# Fitting a nanobody to the helix and strand edge of an acylphosphatase

The binder covers a patch of a Bacillota acylphosphatase where a helix runs beside the edge of a β-sheet. The helix presents mostly charged side chains, while the strands mix hydrophobic and polar ones. Our binder is a 115-residue nanobody, numbered sequentially rather than by an antibody scheme.

Target: MVLRYHMLVSGLVQGVGFRYFVWQNALRLHLTGWVKNLDSGDVELEAEGPADQLDTFIKQVEKGSRFSRVEFVKVDAIEPTHSHSFEILN

Starting nanobody: QVQLVESGGALVQPGGSLRLSCAASGFTVSTNDMRWYRQAPGKEREWVAGMYVGINHPSYEDSVKGRFTISRDDARNTVYLQMNSLKPEDTAVYYCNVYIGGSYWGQGTQVTVSS

Predicted complex (target, then binder):
Amino acid sequence: MVLRYHMLVSGLVQGVGFRYFVWQNALRLHLTGWVKNLDSGDVELEAEGPADQLDTFIKQVEKGSRFSRVEFVKVDAIEPTHSHSFEILN
Amino acid sequence: QVQLVESGGALVQPGGSLRLSCAASGFTVSTNDMRWYRQAPGKEREWVAGMYVGINHPSYEDSVKGRFTISRDDARNTVYLQMNSLKPEDTAVYYCNVYIGGSYWGQGTQVTVSS
């Protein structure tokens, strides 16, 4: 069953390679969606795929990359869009 | 005012169990994402477990999966972390956390696992 999550990530997450970390993990897990920086300093993303892969993805986002510090991850289920790629939007 | 108060930390032997509590006020735990973090001496704070209202299951850091369980009691407005099969590497100050337009933390509770 394909699910789609919207996630908001707060902390030391911009300017530290975090969007590339997210993109790498999404590709490894065969997830589609996107990731972008917000003016607030947060990172916003959507990821779509099987539930098991999405659960693994949440774990990776919460851990963050070596140079990031993730303080919060907010996760909400949203309607799938049947996307075909994972992109960094900015 | 959003407040989080952790309790239940103690000194235990390896293999032991503890249940941590996070008493919340100023918001409702059942409608907000709740998380546990820990910080070991000389290390950065790390995520341990999350309970996300937008999805109907908790998530855990790999090293604690199967040993730790996050839960909540809506009537008491409290989140718990049940910790079983404790190991020396679980020694840390444990913090609960909520995101409500920003990050809120408790003062933490010390867990020490030592023989």

Every structure here is modeled and every binding effect is a prediction, not a measurement.

At the outset, the binder's R35 pairs with target E62 and lies against F72. In CDR2, Y52 rests on target I58 and V75 and hydrogen-bonds to E62, while I55 covers Y5, V75 and A77. Framework W47 and D62 meet the helix at K59, and CDR3's Y99 lies over S10 and F72. Each variant is built on the best design so far, the parent. Changes are always in the binder.

## 1. Y52→T + S59→G

Weaker binding is computed for Y52→T + S59→G. The variant has no reliable pose, so we can only reason from the parent. Threonine is probably too short to span target I58, V75 and E62 as tyrosine does, though S59, which grazes the helix, changes too.

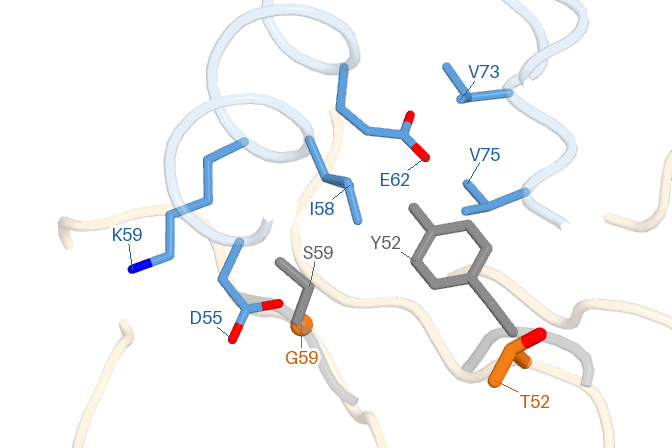
Y52→T + S59→G laid onto the parent's pose near target I58, E62 and V75, with old side chains gray, new ones orange and target residues blue. Here and below, any dashes link polar atoms that lie close in one sampled model; the text follows the consensus of the predictions, so the two can differ.

## 2. R35→Y + S103→Y

Predicted affinity after R35→Y + S103→Y is reduced, and the binder cannot be placed with confidence. Tyrosine cannot keep R35's salt bridge to target E62. Added bulk may also matter, both here and at 103, where serine just brushes target E71.

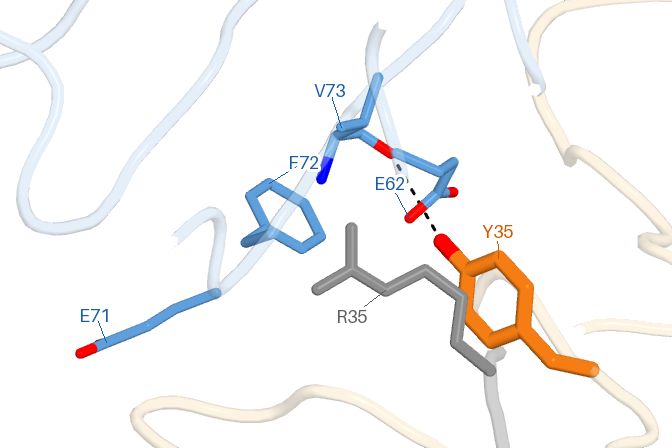
R35→Y beside target E62, E71 and F72.

## 3. I55→R + S103→D

The I55→R + S103→D variant underperforms the parent in predicted binding, and its pose is uncertain. Arginine would bring charge to the largely hydrophobic patch of target Y5, V75 and A77, and aspartate would put an acid near E71. Either could be costly.

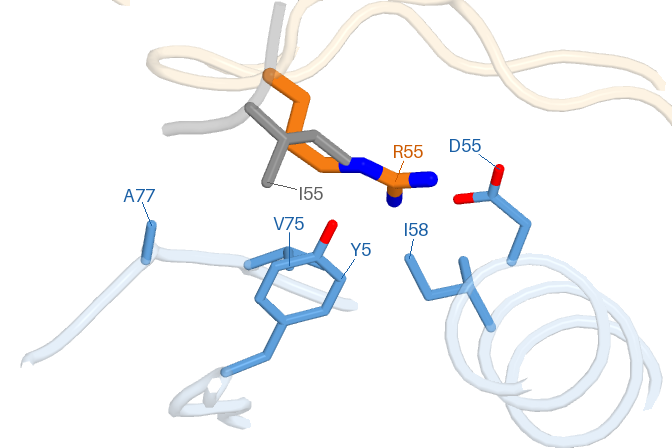
I55→R laid onto the parent's pose near target Y5, V75 and A77.

## 4. I55→D + H57→Y + S103→T

With I55→D + H57→Y + S103→T, the binder is expected to hold the target more loosely. No dependable pose emerges. Aspartate seems a poor substitute for I55's nonpolar contacts, but H57, which hydrogen-bonds to target D55, and S103 are replaced as well.

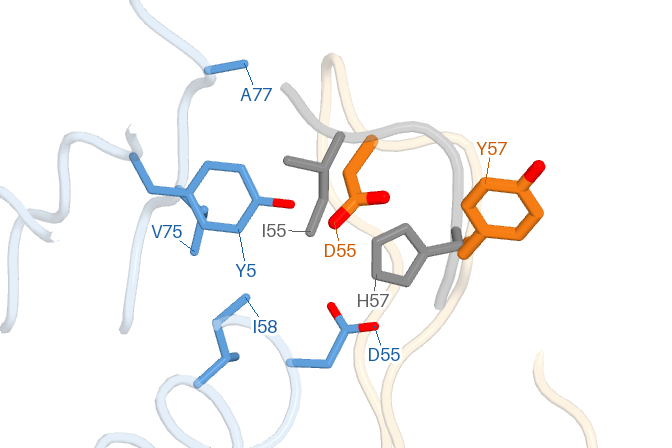
I55→D + H57→Y laid onto the parent's pose near target Y5, D55 and V75.

## 5. D33→Q + R35→T + S103→R

The model classes D33→Q + R35→T + S103→R as affinity-enhancing, and it becomes the parent. Where D33 only skims the edge strand, the longer glutamine hydrogen-bonds to the backbone of target V73 and V75 and leans on K74. An exposed strand edge offers unpaired backbone groups that suit an amide well.

T35 gives up the salt bridge to target E62 and hardly reaches F72, but R103 now lies against that ring. Elsewhere, binder E44 meets target R69, the backbone hydrogen bond to A77 passes from G54 to V53, and I55 slips off V75. The gain belongs to the combination, though it shows that R35 can be spared.

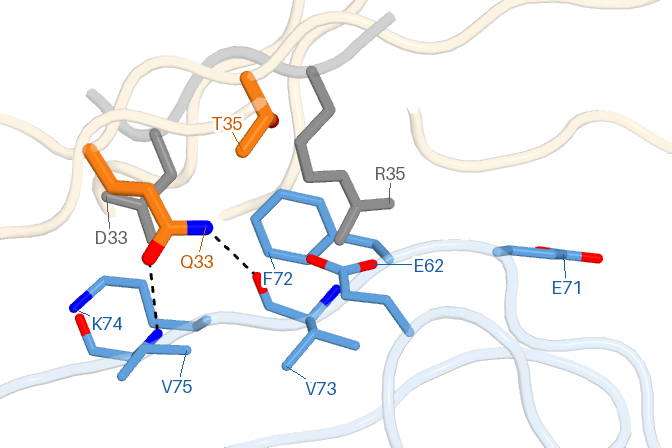
D33→Q + R35→T beside target E62, F72, V73, K74 and V75.

## 6. G54→L + Y99→V

Much weaker binding is computed for G54→L + Y99→V, with no trustworthy pose. Valine likely cannot cover target F72 and K74 as the tyrosine ring does. Leucine, meanwhile, may crowd the loop where G54 passes target A77.

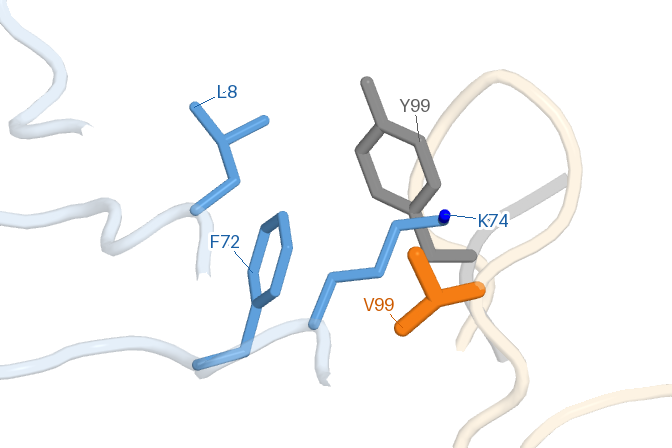
Y99→V beside target L8, F72 and K74.

## 7. H57→L + I100→V

Predicted affinity after H57→L + I100→V is improved, and both changes are carried forward. Leucine loses histidine's hydrogen bond and packing with target D55, and position 100 has no lasting contact before or after. Binder S59 picks up a hydrogen bond to D55, while Y37 loses its bond to E62. These contacts do not explain the gain.

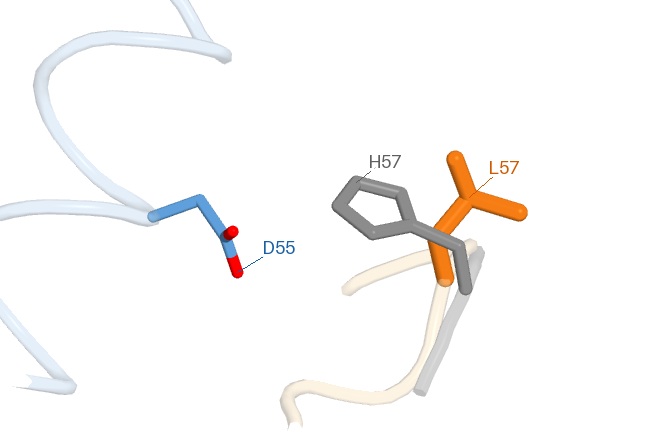
H57→L beside target D55.

## 8. G54→N + N97→E

The G54→N + N97→E variant falls far below the parent in predicted binding and finds no convincing pose. N97 sits against target F72, where a partly buried carboxylate would plausibly be unwelcome. The loop also loses its glycine beside target A77.

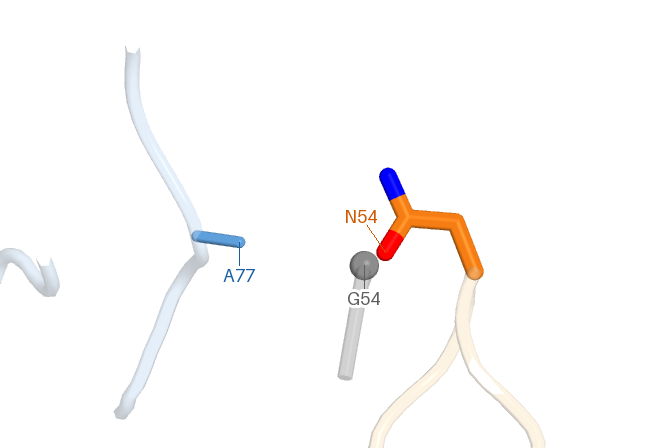
G54→N laid onto the parent's pose near target A77.

## 9. P58→T + N97→G

Once P58→T + N97→G is in place, the binder is predicted to bind much more tightly, making this the new parent. Curiously, both positions lose contact: T58 lacks proline's faint touch on target D55, and G97 scarcely reaches F72.

Their neighbors shift, however. Binder I55 gains packing on target D76 and A77, and L57 settles on D55. Lost are E44's packing on R69, W47's hydrogen bond to E62 and V53's to A77. Removing the proline may free CDR2, or glycine may make room near F72; the pair cannot tell us which.

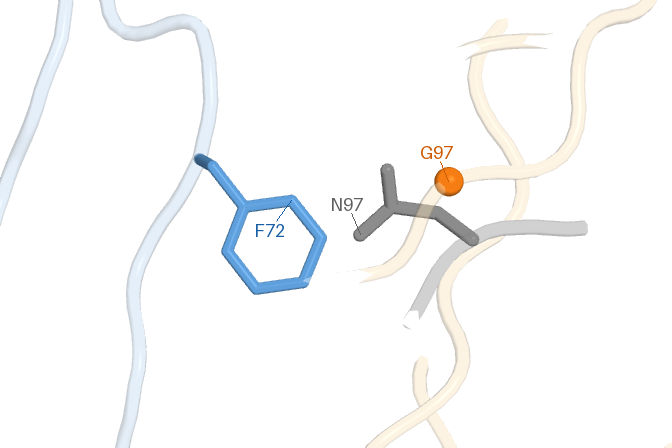
N97→G beside target F72.

## 10. Y52→S + I55→L + L57→V

The model marks Y52→S + I55→L + L57→V as strongly affinity-lowering, and leaves the pose unresolved. The aliphatic swaps alter shapes fitted to target Y5, V75 and D55. Serine is the more drastic change, removing the ring that links the target's helix to its strand.

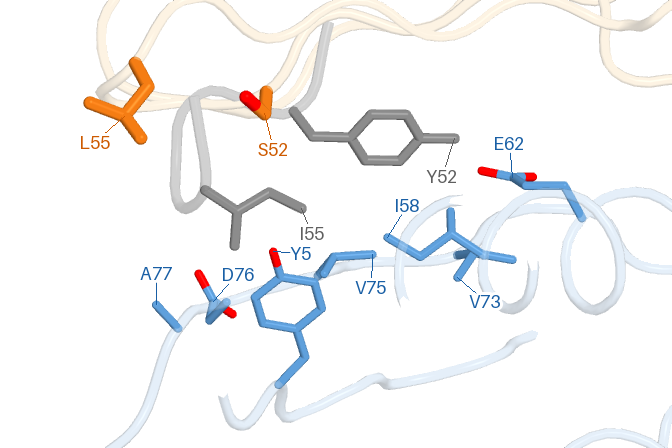
I55→L + Y52→S laid onto the parent's pose near target Y5, I58, E62 and V75.

## 11. Y52→W + G54→F

Much weaker binding is computed for Y52→W + G54→F. Tryptophan still covers target I58 and V75 and lies against E62, but its hydrogen bond goes to the V73 backbone instead of E62. F54 only grazes target D76, and I55 loses its packing there. The redirected bond or a disturbed loop could be responsible.

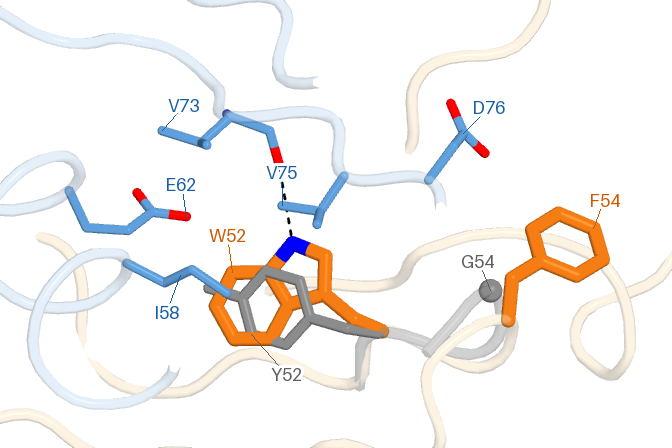
Y52→W + G54→F beside target I58, E62, V73, V75 and D76.

## 12. Y52→T + G97→D

Predicted affinity after Y52→T + G97→D is sharply reduced, with no settled pose. The variant again removes the tyrosine and again puts an acid near target F72. Both features have accompanied earlier losses, but neither is isolated here.

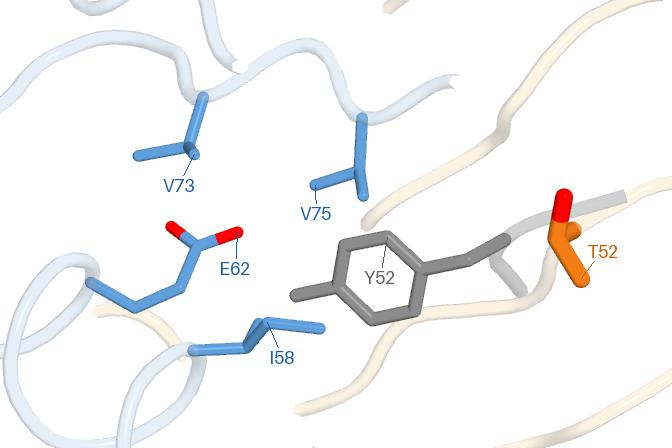
Y52→T laid onto the parent's pose near target I58, E62 and V75.

## 13. Y52→K + R103→W

The Y52→K + R103→W variant trails the parent badly in predicted binding, and its placement is unreliable. In the parent, R103 hydrogen-bonds to target S10, forms a salt bridge with E71 and rests on F72. Tryptophan cannot supply that charge. Lysine at 52 might reach target E62, but would hardly cover I58 and V75 as a ring does.

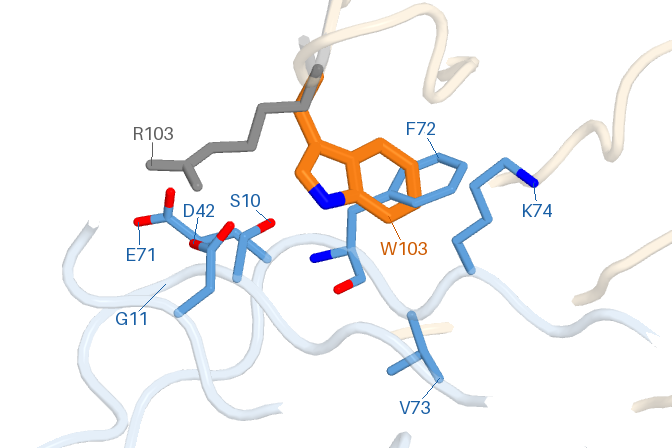
R103→W laid onto the parent's pose near target S10, E71 and F72.

## 14. I55→M + L57→Y

With I55→M + L57→Y, the binder is expected to bind far more loosely. Methionine keeps target Y5, V75 and A77 but drops D76, and tyrosine adds a hydrogen bond to D55. Yet the pose shifts: Y52 loses its packing on I58 and its bond to E62, and R103 no longer packs on E71. The local gain seems to cost more elsewhere.

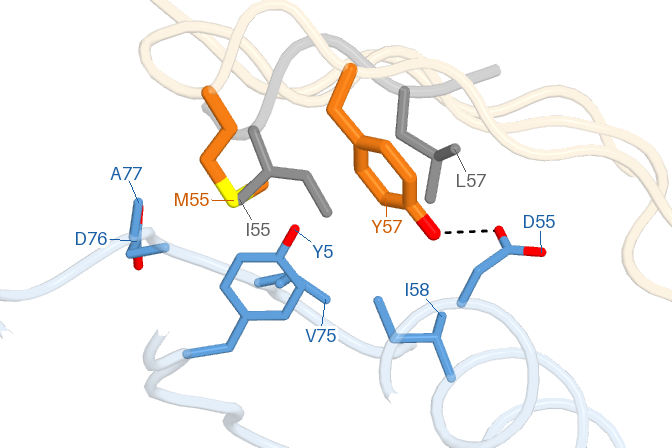
I55→M + L57→Y beside target Y5, D55, V75 and A77.

## 15. I55→A + L57→M

The model rates I55→A + L57→M as strongly affinity-lowering. Alanine retains only target Y5, while methionine leaves D55 for Y5 and I58. Binder G54 and S59 gain hydrogen bonds to target A77 and D55, respectively, which apparently do not make up for the lost packing.

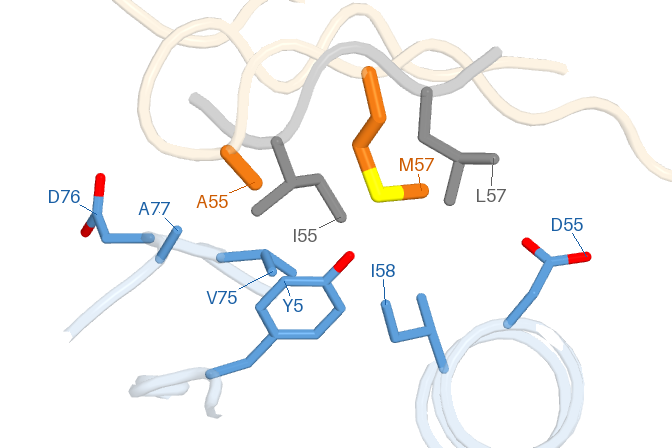
I55→A + L57→M beside target Y5, D55, I58 and V75.

## 16. L57→I + Y99→M + R103→F

Weaker binding is computed for L57→I + Y99→M + R103→F. Each change gives something up. I57 scarcely reaches target D55, and M99 keeps F72 and K74 but loses L8. F103 still lies on E71 and F72, without the salt bridge or the hydrogen bond to S10.

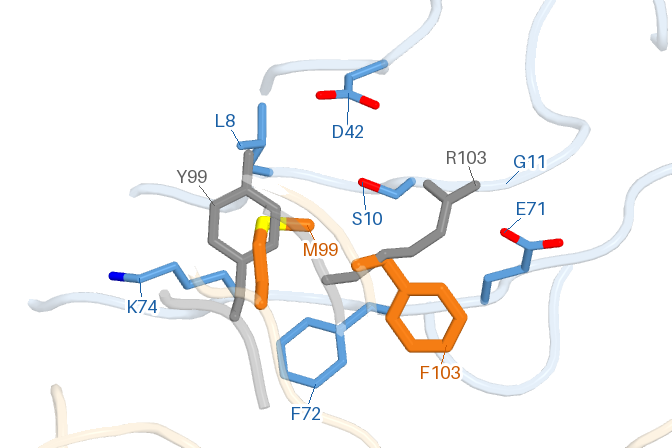
R103→F + Y99→M beside target L8, S10, E71, F72 and K74.

## 17. T35→I + S59→F + R103→K

Predicted affinity after T35→I + S59→F + R103→K is greatly reduced. I35 gains packing on target F72, F59 spreads over D55, I58 and K59, and G54 gains a backbone bond to A77. K103 keeps the E71 salt bridge but loses F72 and the hydrogen bond to S10. Binder L57 also leaves D55, and D62 loses its salt bridge to K59, perhaps crowded out by the new ring.

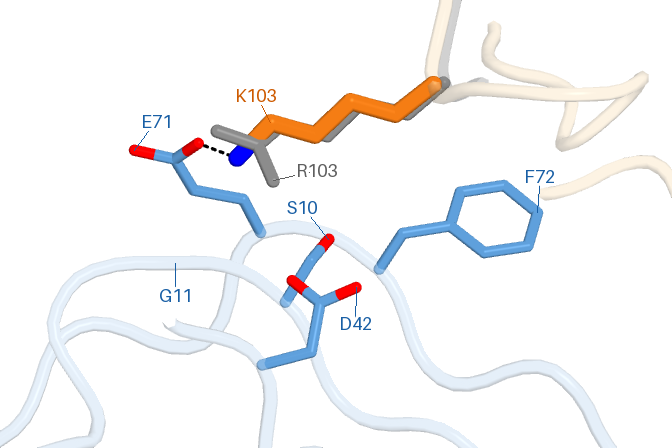
R103→K beside target S10, E71 and F72.

## What this target wants

The best design overall is variant 9, with a confidently modeled interface and far better predicted binding than the start. It carries D33→Q, R35→T, H57→L, P58→T, N97→G, I100→V and S103→R.

Final nanobody: QVQLVESGGALVQPGGSLRLSCAASGFTVSTNQMTWYRQAPGKEREWVAGMYVGINLTSYEDSVKGRFTISRDDARNTVYLQMNSLKPEDTAVYYCGVYVGGRYWGQGTQVTVSS

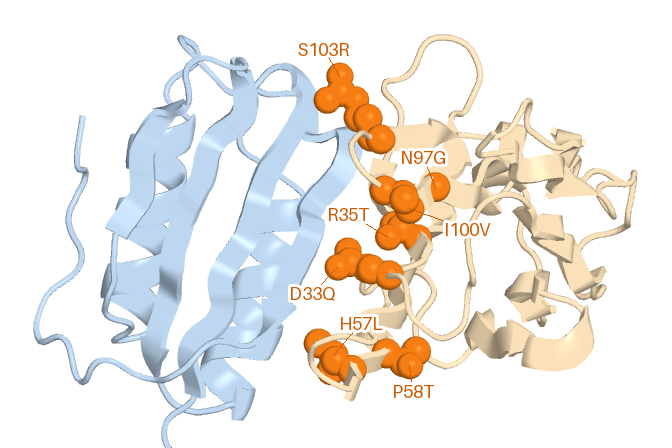
The whole final complex, with the target pale blue, the binder pale orange and side chains that differ from the start as orange spheres.

Since every variant combines changes, preferences at single positions are inferences. Along the target's edge strand, the predictions favor an amide at binder position 33 for the V73 and V75 backbone, and isoleucine at 55 over Y5 and V75 to A77. Tyrosine at 52 joins that strand to the helix, with its ring on I58 and V75 and its hydroxyl on E62. Leucine at 57 rests on target D55.

Around target F72, they favor tyrosine at 99, which also reaches L8 and K74, and arginine at 103, which combines packing with polar bonds to S10 and E71. Small residues at 35 and 97 accompany these. The framework contributes too: Y37 and W105 meet target E71, W47 lies on the helix, and E44 and D62 pair with target R69 and K59.

The predictions argue against replacing Y52, I55 or R103, adding a side chain at G54, placing an acid at 97, or putting rings at 57 or 59. A new contact is worth having only if the rest of the interface stays seated.